Scientist: The target is the probable DNA replication complex GINS protein PSF1 from Dictyostelium discoideum, and the binder is an antibody Fv.

Target: MFTKTAIELIKELRGTDSIPHYNDTSIKATIDEMIALYEDLIKTITEHKEQKKEPFYLQHAITFHNSINRDKRCILAYLNERLNRIKEYRWSSGQSLLPDQLKERLSQNEIQFFSEYDKILTEYNSKVGLDLTIDPQPPKELYIEVRVIKELGEVVLNSGCTVNLNLNTTHFLKRSDITNLVKNGSLEHII

Starting antibody: VH: QVQLVQSGAEVKKPGASVKVSCKAFGYTFTGYYMHWVRQAPGQGLEWVGWIYPNSGGTKYAQKFQGRVTMTRDTSISTAYMELSRLRSDDTAVYYCARLGDSYRSSGFYFDYWGQGTMVTVSS VL: DIQMTQSPSSVSASVGDRVTIACRASQDISKYLNWYQQRPGKAPQLLIYAASSLQSGVPSRFSGSGSGTDFTLTINSLQPEDFATYYCQQYYSTPYTFGGGTKLEIK

Computed backbone of the complex, before any changes:
């Protein structure tokens, strides 16, 4: 039966609340299956063209094609879900450093992805004067873009972070931290 | 419901080997790292290494490298730790421990432990 | 190897007392620190992970704090069942290492 190994990759992720070890073996096996199916597809098309076989050759070709696409979708979903979990780990940990147990589970490309994701977060946090990961969950609240209407200068937010709210500057801030300032007209929500 | 059951106590002579088993119940054995931790009598805890039952991959503390071998049999959900060239200072209780974690909590911790296996090395 | 230094090595205290146990890492381990409780003749049990996060089912009188190199476990209003040995453990880098333990005894 085609696509069995690819489906098992997805089941591995759905069966756990962790980031399991990168399953290089099953990924390689799935890619090998896709290559073999592609070869069978080409062979089926070539034999029809040469021998004028019955219309049922389309059923075989469609089966190979759909199996290839299913394998591809499964691999992409596996890789994408792993990247989403790595991002959530960065948010939940609030740390730029990966512990060894997690590094052992990640592929080299995934470790590089974490490093680049961390650089983006660190650079953005530095520019806005906030650590967006102070709350150990991914932000579920809308961060809103606000314009400073009244000069406020240095303001300490509820999180303990300090921001410089100079007149006519724009900031991307957590709604819960600035609700009173928007309400009193000091900040204007930019849609 | 999760349970780790270890093999019984062993008495060995210096230079011998010991193989401790750890049978897992109540969870998917191949889905979790298995660690080994030892405790000499009246002393603290010392990490020995881990095995990932899915792949059979291992990592050992440098102190044990060359003397320890960790294996598993996935058909019976059992992990093994073999320690060779035993010395008197290898006398300890040896624990298997499952590593728990969630990417949402960012924690890595030993959530379930075996009952321990006493290994005594004496002449 | 990251050395974990626990102090004190033992504490004598009464039911209802507040006890603080310290753990110091030989290098920055971020918040990658666990606390375990071990009763005599039993395997250790997790109390706190990630320096300050309380494991499910652990009483709220237990708390952890710290980051970097200095960490504490605090037990507010000791109960009879809290008399045990406590270990910190770093999980930043292999080999994973434990503190020497703190034995909490009834006065």
């Amino acid at each position: 039966m085609f696509t069995k190994t690819a489906i098992e990759l997805i089941k591995e992720l759905r069966g756990t609340d962790s980031i399991p070890h990168y399953n290089d073996t099953s990924i390689k096996a799935t890619i090998d299956e896709m290559i073999a199916l592609y070869e069978d597809l080409i062979k089926t098309i070539t034999e029809h063209k040469e021998q004028k076989k019955e219309p049922f050759y389309l059923q075989h070709a469609i089966t190979f094609h759909n199996s290839i696409n299913r394998d591809k979708r499964c691999i992409l979903a596996y890789l994408n879900e792993r990247l989403n979990r790595i991002k959530e780990y960065r948010w939940s940990s609030g740390q730029s450093l990966l512990p060894d147990q997690l590094k052992e589970r990640l592929s080299q490309n995934e470790i590089q992805f974490f490093s680049e994701y961390d650089k983006i977060l660190t650079e953005y946090n530095s520019k806005v004067g906030l650590d967006l990961t102070i709350d150990p969950q991914p932000p579920k609240e809308l961060y809103i873009e606000v314009r400073v209407i009244k000069e406020l200068g240095e303001v300490v937010l509820n999180s303990g972070c300090t921001v410089n709210l100079n007149l006519n500057t724009t900031h991307f801030l957590k709604r819960s931290d600035i609700t009173n300032l928007v309400k009193n007209g000091s900040l204007e929500h930019i849609i | 419901q999760v349970q780790l059951v270890q093999s019984g106590a062993e008495v060995k002579k210096p230079g011998a080997s010991v193989k401790v088993s750890c049978k897992a119940f109540g969870y998917t054995f191949t889905g979790y790292y298995m660690h080994w931790v030892r405790q000499a009598p009246g002393q603290g805890l010392e990490w020995v290494g881990w095995i990932y039952p899915n792949s059979g991959g291992t990592k050992y503390a440098q102190k044990f490298q060359g003397r320890v071998t960790m294996t598993r049999d996935t058909s019976i959900s059992t992990a093994y730790m073999e320690l060779s060239r035993l010395r008197s200072d290898d006398t300890a209780v040896y624990y298997c421990a499952r590593l728990g974690d969630s990417y949402r909590s960012s924690g890595f911790y030993f959530d379930y432990w075996g009952q321990g296996t006493m290994v005594t090395v004496s002449s | 190897d990251i050395q974990m230094t626990q102090s004190p090595s033992s504490v004598s205290a009464s039911v209802g007392d507040r006890v603080t146990i310290a753990c110091r890492a030989s290098q920055d381990i971020s918040k990658y620190l666990n606390w375990y409780q071990q009763r005599p003749g039993k395997a250790p049990q997790l109390l706190i992970y990630a320096a300050s996060s309380l494991q499910s089912g652990v009483p709220s009188r237990f708390s952890g704090s710290g980051s970097g190199t200095d960490f504490t476990l605090t037990i507010n209003s000791l109960q009879p069942e809290d008399f045990a040995t406590y270990y910190c453990q770093q999980y930043y880098s292999t080999p994973y290492t434990f503190g020497g333990g703190t034995k909490l005894e009834i006065k």

Where is the site?

Colleague: All structures and binding effects here are computed, not measured. Numbering is sequential along each chain; H: and L: mark the antibody's heavy and light chains, and target residues have no prefix.

The site spans helices and loops. Heavy CDR3 reaches Asp17, Tyr89, Ser92 and Arg105, while H:Lys59 pairs with Glu104. The light chain covers the stretch from Gln95 to Gln101.

Scientist: What does H:L99E/L:D28S/L:K31N do?

Colleague: H:Leu99 rests against Gln101 and L:Lys31 against Gln95, while L:Asp28 has no lasting contact. Predicted binding is far weaker. L:Asn31 still meets Gln95, but H:Glu99 forms a salt bridge with Arg105, and H:Asp101 loses its own. The two acids may compete for one arginine.

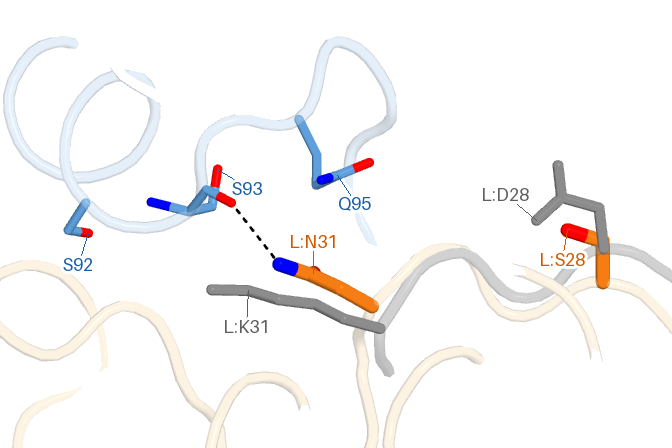
L:D28S/L:K31N near Ser92, Ser93 and Gln95, with old side chains gray, new ones orange and target residues blue. These views use one predicted model apiece and draw its polar contacts as dashes; some don't hold up in repeat predictions, and the text doesn't count them.

Scientist: And H:T28S/L:D28S/L:K31N?

Colleague: Of the three original residues, only L:Lys31 steadily touches the target. This variant is predicted to bind slightly more tightly and becomes the parent. L:Asn31 keeps the Gln95 contact and neither serine gains one, so the contacts leave the gain unexplained. The shared light-chain substitutions do implicate H:Glu99 in the previous loss.

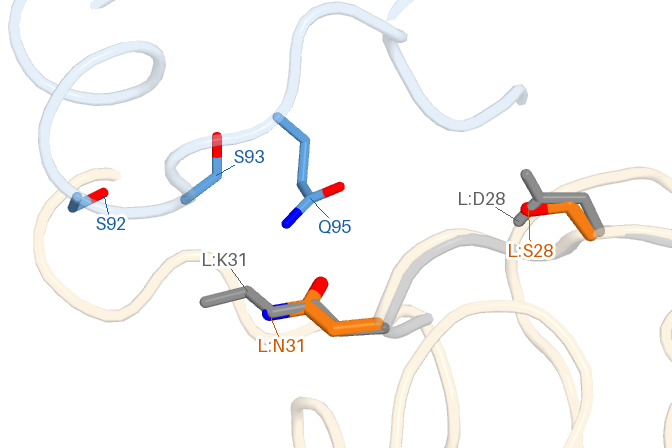
L:D28S/L:K31N with Ser92, Ser93 and Gln95.

Scientist: What about H:S28T/L:Y32W?

Colleague: H:Ser28 has no regular partner. L:Tyr32 lies against Gln95 and Pro99 and hydrogen-bonds to Tyr89 and the Leu97 backbone. The pair is expected to reduce affinity. H:Thr28 grazes Gly15, and the tryptophan covers Gln95, Leu97, Leu98 and Pro99 without either hydrogen bond. Two light-chain bonds to Asp100 also disappear, suggesting that the larger ring disturbs its neighbours.

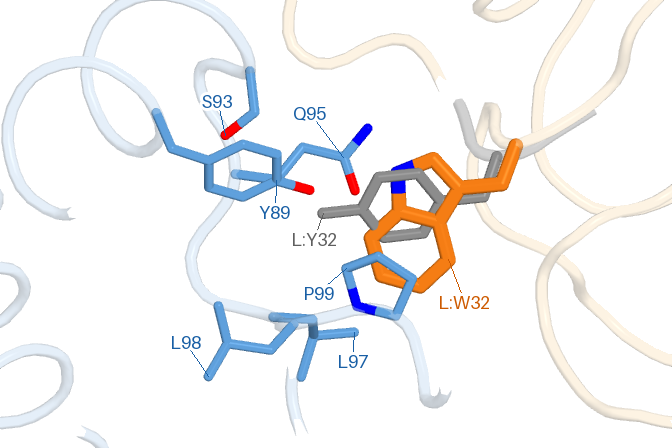
L:Y32W among Tyr89, Gln95, Leu97, Leu98 and Pro99.

Scientist: How does H:S28T/H:G57Y fare?

Colleague: Neither old residue holds the target. Predicted binding is slightly weaker. H:Tyr57 settles against His21 and H:Thr28 brushes Gly15. The added contact may not repay the loss of glycine's backbone freedom.

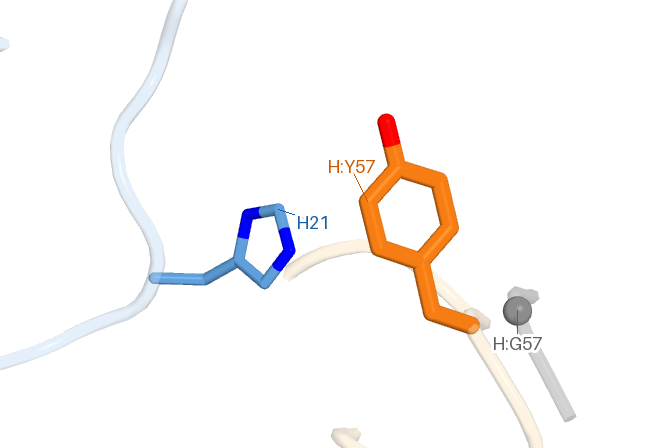
H:G57Y beside His21.

Scientist: And with aspartate there, in H:S28T/H:G57D?

Colleague: Starting from the same two uninvolved residues, this variant is predicted to bind more weakly. Neither replacement finds a steady partner, so contacts offer no explanation, though both results fit a loop that prefers H:Gly57.

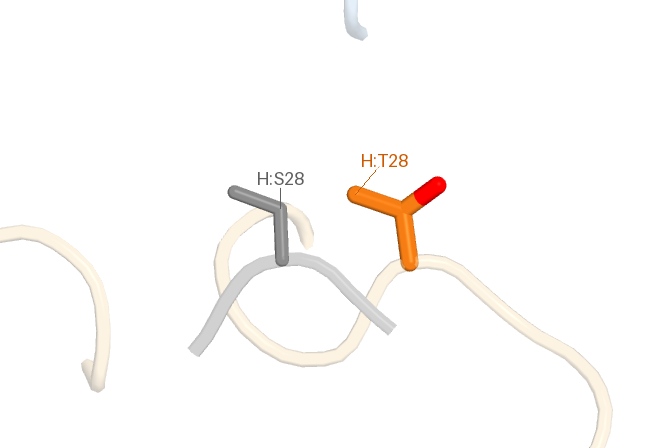
H:S28T, with no target residue near enough to draw.

Scientist: What happens with H:S28T/H:S102H?

Colleague: H:Ser102 hydrogen-bonds to both the side chain and backbone of Asp17. Predicted binding is probably weaker. The histidine keeps neither bond, and H:Thr28 adds no contact. A small hydroxyl may fit against this loop where a ring cannot.

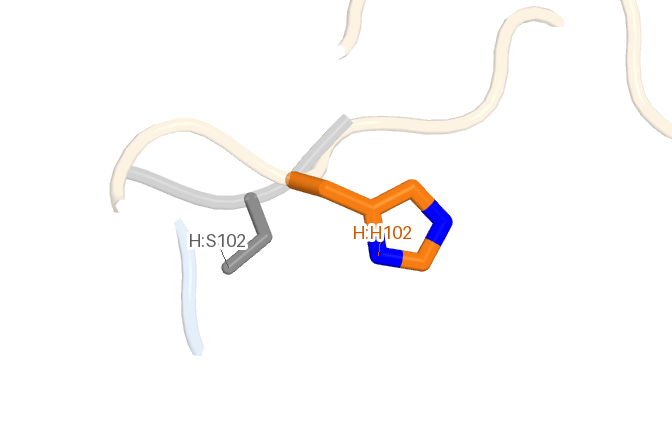
H:S102H, with the old binder overlaid on the new pose and no target residue near enough to draw.

Scientist: What about H:S28T/L:S30G?

Colleague: L:Ser30 touches Gln95 and hydrogen-bonds to it. The variant is expected to enhance affinity and becomes the parent, restoring H:Thr28. L:Gly30 only skims Gln95, but the antibody repositions: H:Trp50 meets Glu104, the H:Ser106 backbone bonds to Tyr89, and L:Asn31 bonds to the Ser93 backbone. Glycine may permit this adjustment, although its effect is not isolated.

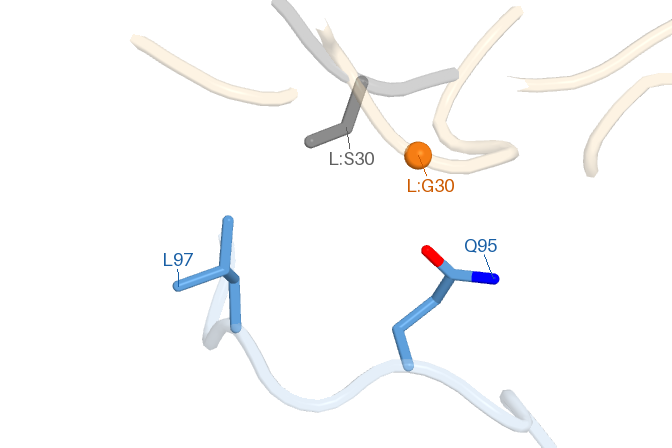
L:S30G beside Gln95 and Leu97.

Scientist: From there, what does H:S102A/L:G30S do?

Colleague: H:Ser102 has its two bonds to Asp17, and L:Gly30 hardly reaches Gln95. Predicted binding is weaker. Alanine loses both bonds, L:Ser30 only grazes Gln95 and Leu97, and the pose moves, with H:Arg104 losing its Asp17 salt bridge. The missing hydroxyl is a plausible cause, as with histidine, but the light-chain reversal may contribute.

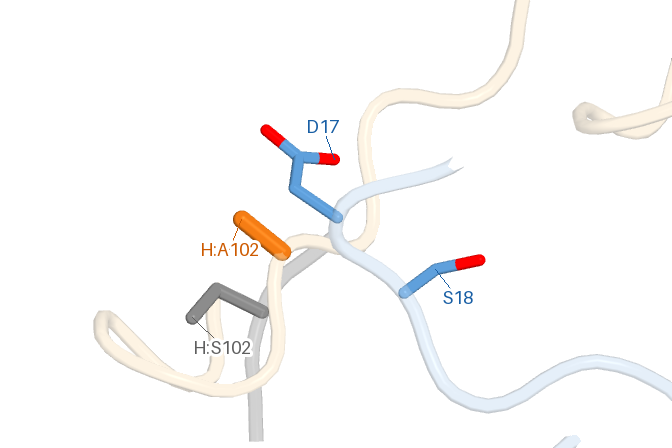
H:S102A near Asp17 and Ser18, with the old binder overlaid on the new pose.

Scientist: And L:G30S/L:Y32F?

Colleague: L:Gly30 skims Gln95, while L:Tyr32 covers Gln95, Leu97 and Pro99 and bonds to the Leu97 backbone. Predicted binding is about the same, so the parent stays. Phenylalanine keeps the packing and adds Leu98 but lacks that bond. L:Ser30 bonds to Gln95 again, and the three contacts gained alongside glycine vanish. Gains and losses may cancel; the tyrosine hydroxyl seems dispensable.

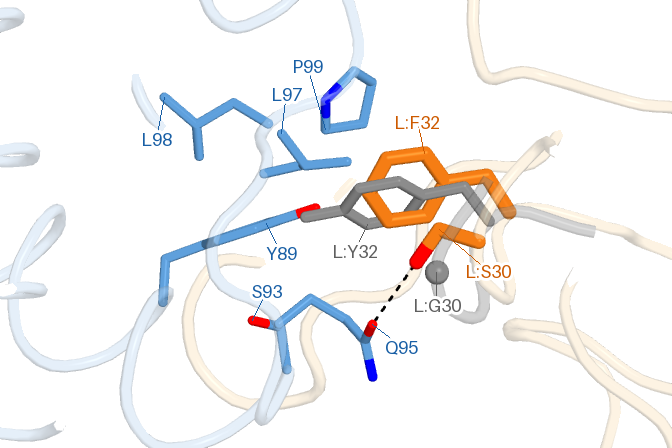
L:G30S/L:Y32F among Tyr89, Gln95, Leu97, Leu98 and Pro99.

Scientist: What comes of H:L99Q/H:G100V?

Colleague: H:Leu99 leans on Gln101, and H:Gly100 has no stable contact. This variant is predicted to bind more tightly and becomes the parent. H:Gln99 hydrogen-bonds to Gln101, H:Trp50 moves from Glu104 to Gln101, and H:Tyr103 gains Tyr89, although H:Ser102 loses its bond to the Asp17 backbone.

A neutral amide may suit Gln101 without competing for Arg105, as glutamate seems to. H:Val100 makes no steady contact but could stiffen the loop. Neither substitution can take sole credit.

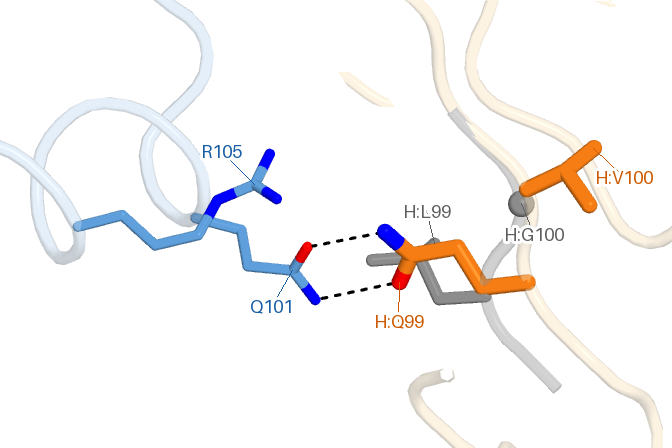
H:L99Q/H:G100V near Gln101 and Arg105.

Scientist: How about L:Y32M/L:Y91V?

Colleague: L:Tyr32 now touches Ser93, Gln95, Leu97 and Pro99 and retains its Leu97 bond, while L:Tyr91 just brushes Pro99. Expected affinity is essentially unchanged, and the parent stays. Methionine lies against Leu97 and Pro99, valine still brushes Pro99, and L:Asn31 gains a bond to Gln95. A flexible nonpolar chain apparently serves this patch as well as a ring.

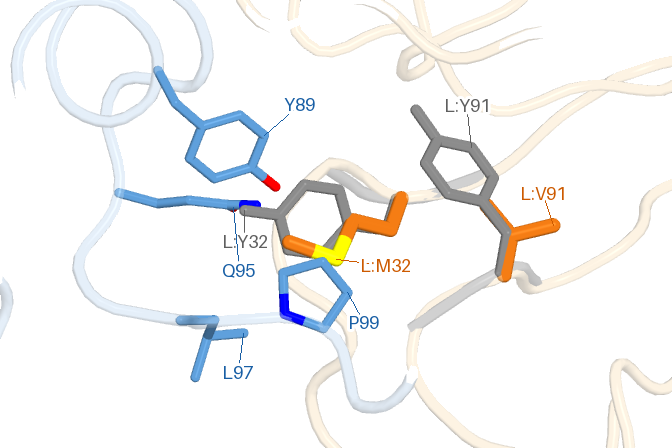
L:Y32M/L:Y91V near Tyr89, Gln95, Leu97 and Pro99, with the old binder overlaid on the new pose.

Scientist: What does H:Q99L/H:V100G/L:G30D do?

Colleague: H:Gln99 bonds to Gln101, H:Val100 has no partner, and L:Gly30 grazes Gln95. Predicted binding is far weaker. Leucine merely rests on Gln101, L:Asp30 meets Gln95, and the bonds from H:Tyr33 to His21 and H:Asp101 to Ser18 disappear. Undoing the heavy-chain pair likely explains part of the loss; the aspartate may add to it.

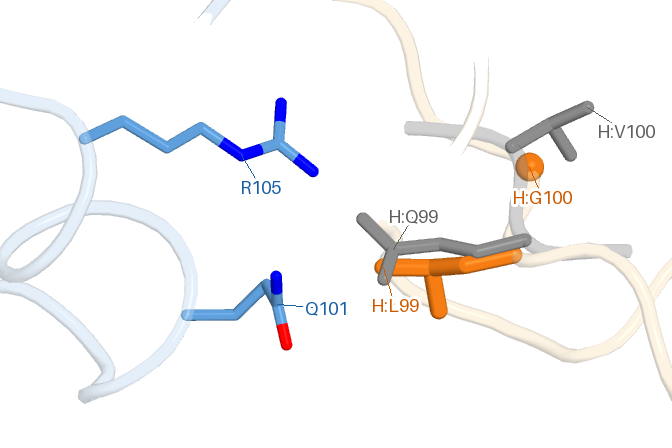
H:Q99L/H:V100G near Gln101 and Arg105, with the old binder overlaid on the new pose.

Scientist: And L:Y32M alone?

Colleague: It removes the tyrosine that spans Ser93, Gln95, Leu97 and Pro99. Predicted binding stays about level, so the parent is kept. Methionine contacts Leu97, Leu98 and Pro99, and L:Asn31 again bonds to Gln95. Covering the nonpolar patch seems to matter more than being aromatic.

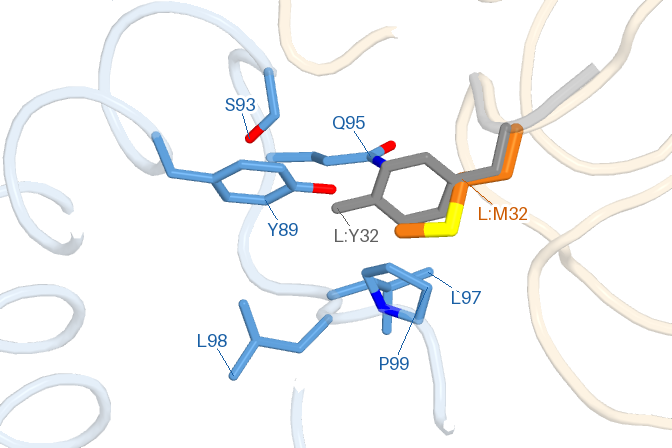
L:Y32M among Tyr89, Gln95, Leu97, Leu98 and Pro99.

Scientist: What about H:Q99L/H:V100G/L:G30Y?

Colleague: Among the old residues, the only firm contact is the bond from H:Gln99 to Gln101. The variant is expected to reduce affinity greatly. L:Tyr30 lies against Gln95 and Leu97, but the Gln101 bond goes, as do the contacts of H:Trp50 with Gln101 and H:Tyr103 with Tyr89. The added packing evidently fails to compensate, though tyrosine's own effect cannot be separated from the reversals.

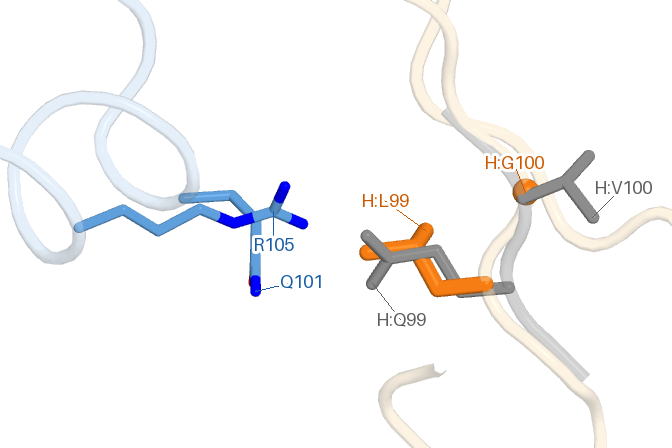
H:Q99L/H:V100G beside Gln101 and Arg105.

Scientist: Which design is best overall?

Colleague: The one carrying H:L99Q/H:G100V/L:D28S/L:S30G/L:K31N. It is predicted to bind far more tightly than the starting antibody, with a confidently modelled interface.

Its sequence: VH: QVQLVQSGAEVKKPGASVKVSCKAFGYTFTGYYMHWVRQAPGQGLEWVGWIYPNSGGTKYAQKFQGRVTMTRDTSISTAYMELSRLRSDDTAVYYCARQVDSYRSSGFYFDYWGQGTMVTVSS VL: DIQMTQSPSSVSASVGDRVTIACRASQSIGNYLNWYQQRPGKAPQLLIYAASSLQSGVPSRFSGSGSGTDFTLTINSLQPEDFATYYCQQYYSTPYTFGGGTKLEIK

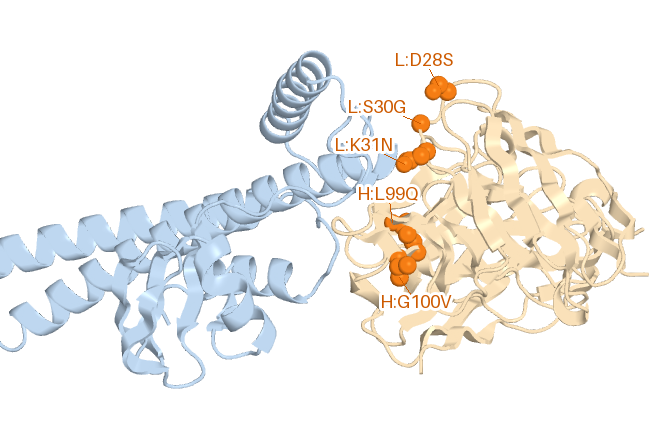
The final complex, with the target pale blue, the binder pale orange and side chains that differ from the start as orange spheres.

Scientist: So what does this target want from a binder?

Colleague: The predictions favor a heavy CDR3 that holds Asp17 with a small hydroxyl at H:Ser102 and a positive charge at H:Arg104, pairs H:Asp101 with Arg105, and spreads the H:Tyr103 ring between the Asp17 loop and the helix bearing Tyr89. H:Lys59 pairs with Glu104, while L:Tyr92, L:Thr94 and L:Tyr96 hydrogen-bond to Asp100. Of these, only H:Ser102 is varied, so the rest are supported by modelled contacts alone.

They also favor neutral H:Gln99 facing Gln101, together with H:Val100, and tentatively the minimal L:Gly30. Over Leu97 and Pro99, L:Tyr32 can give way to methionine or, apparently, phenylalanine. They lean against tryptophan there, a second acid near Arg105, and replacing H:Gly57 or H:Ser102, although each of those warnings comes from combined substitutions.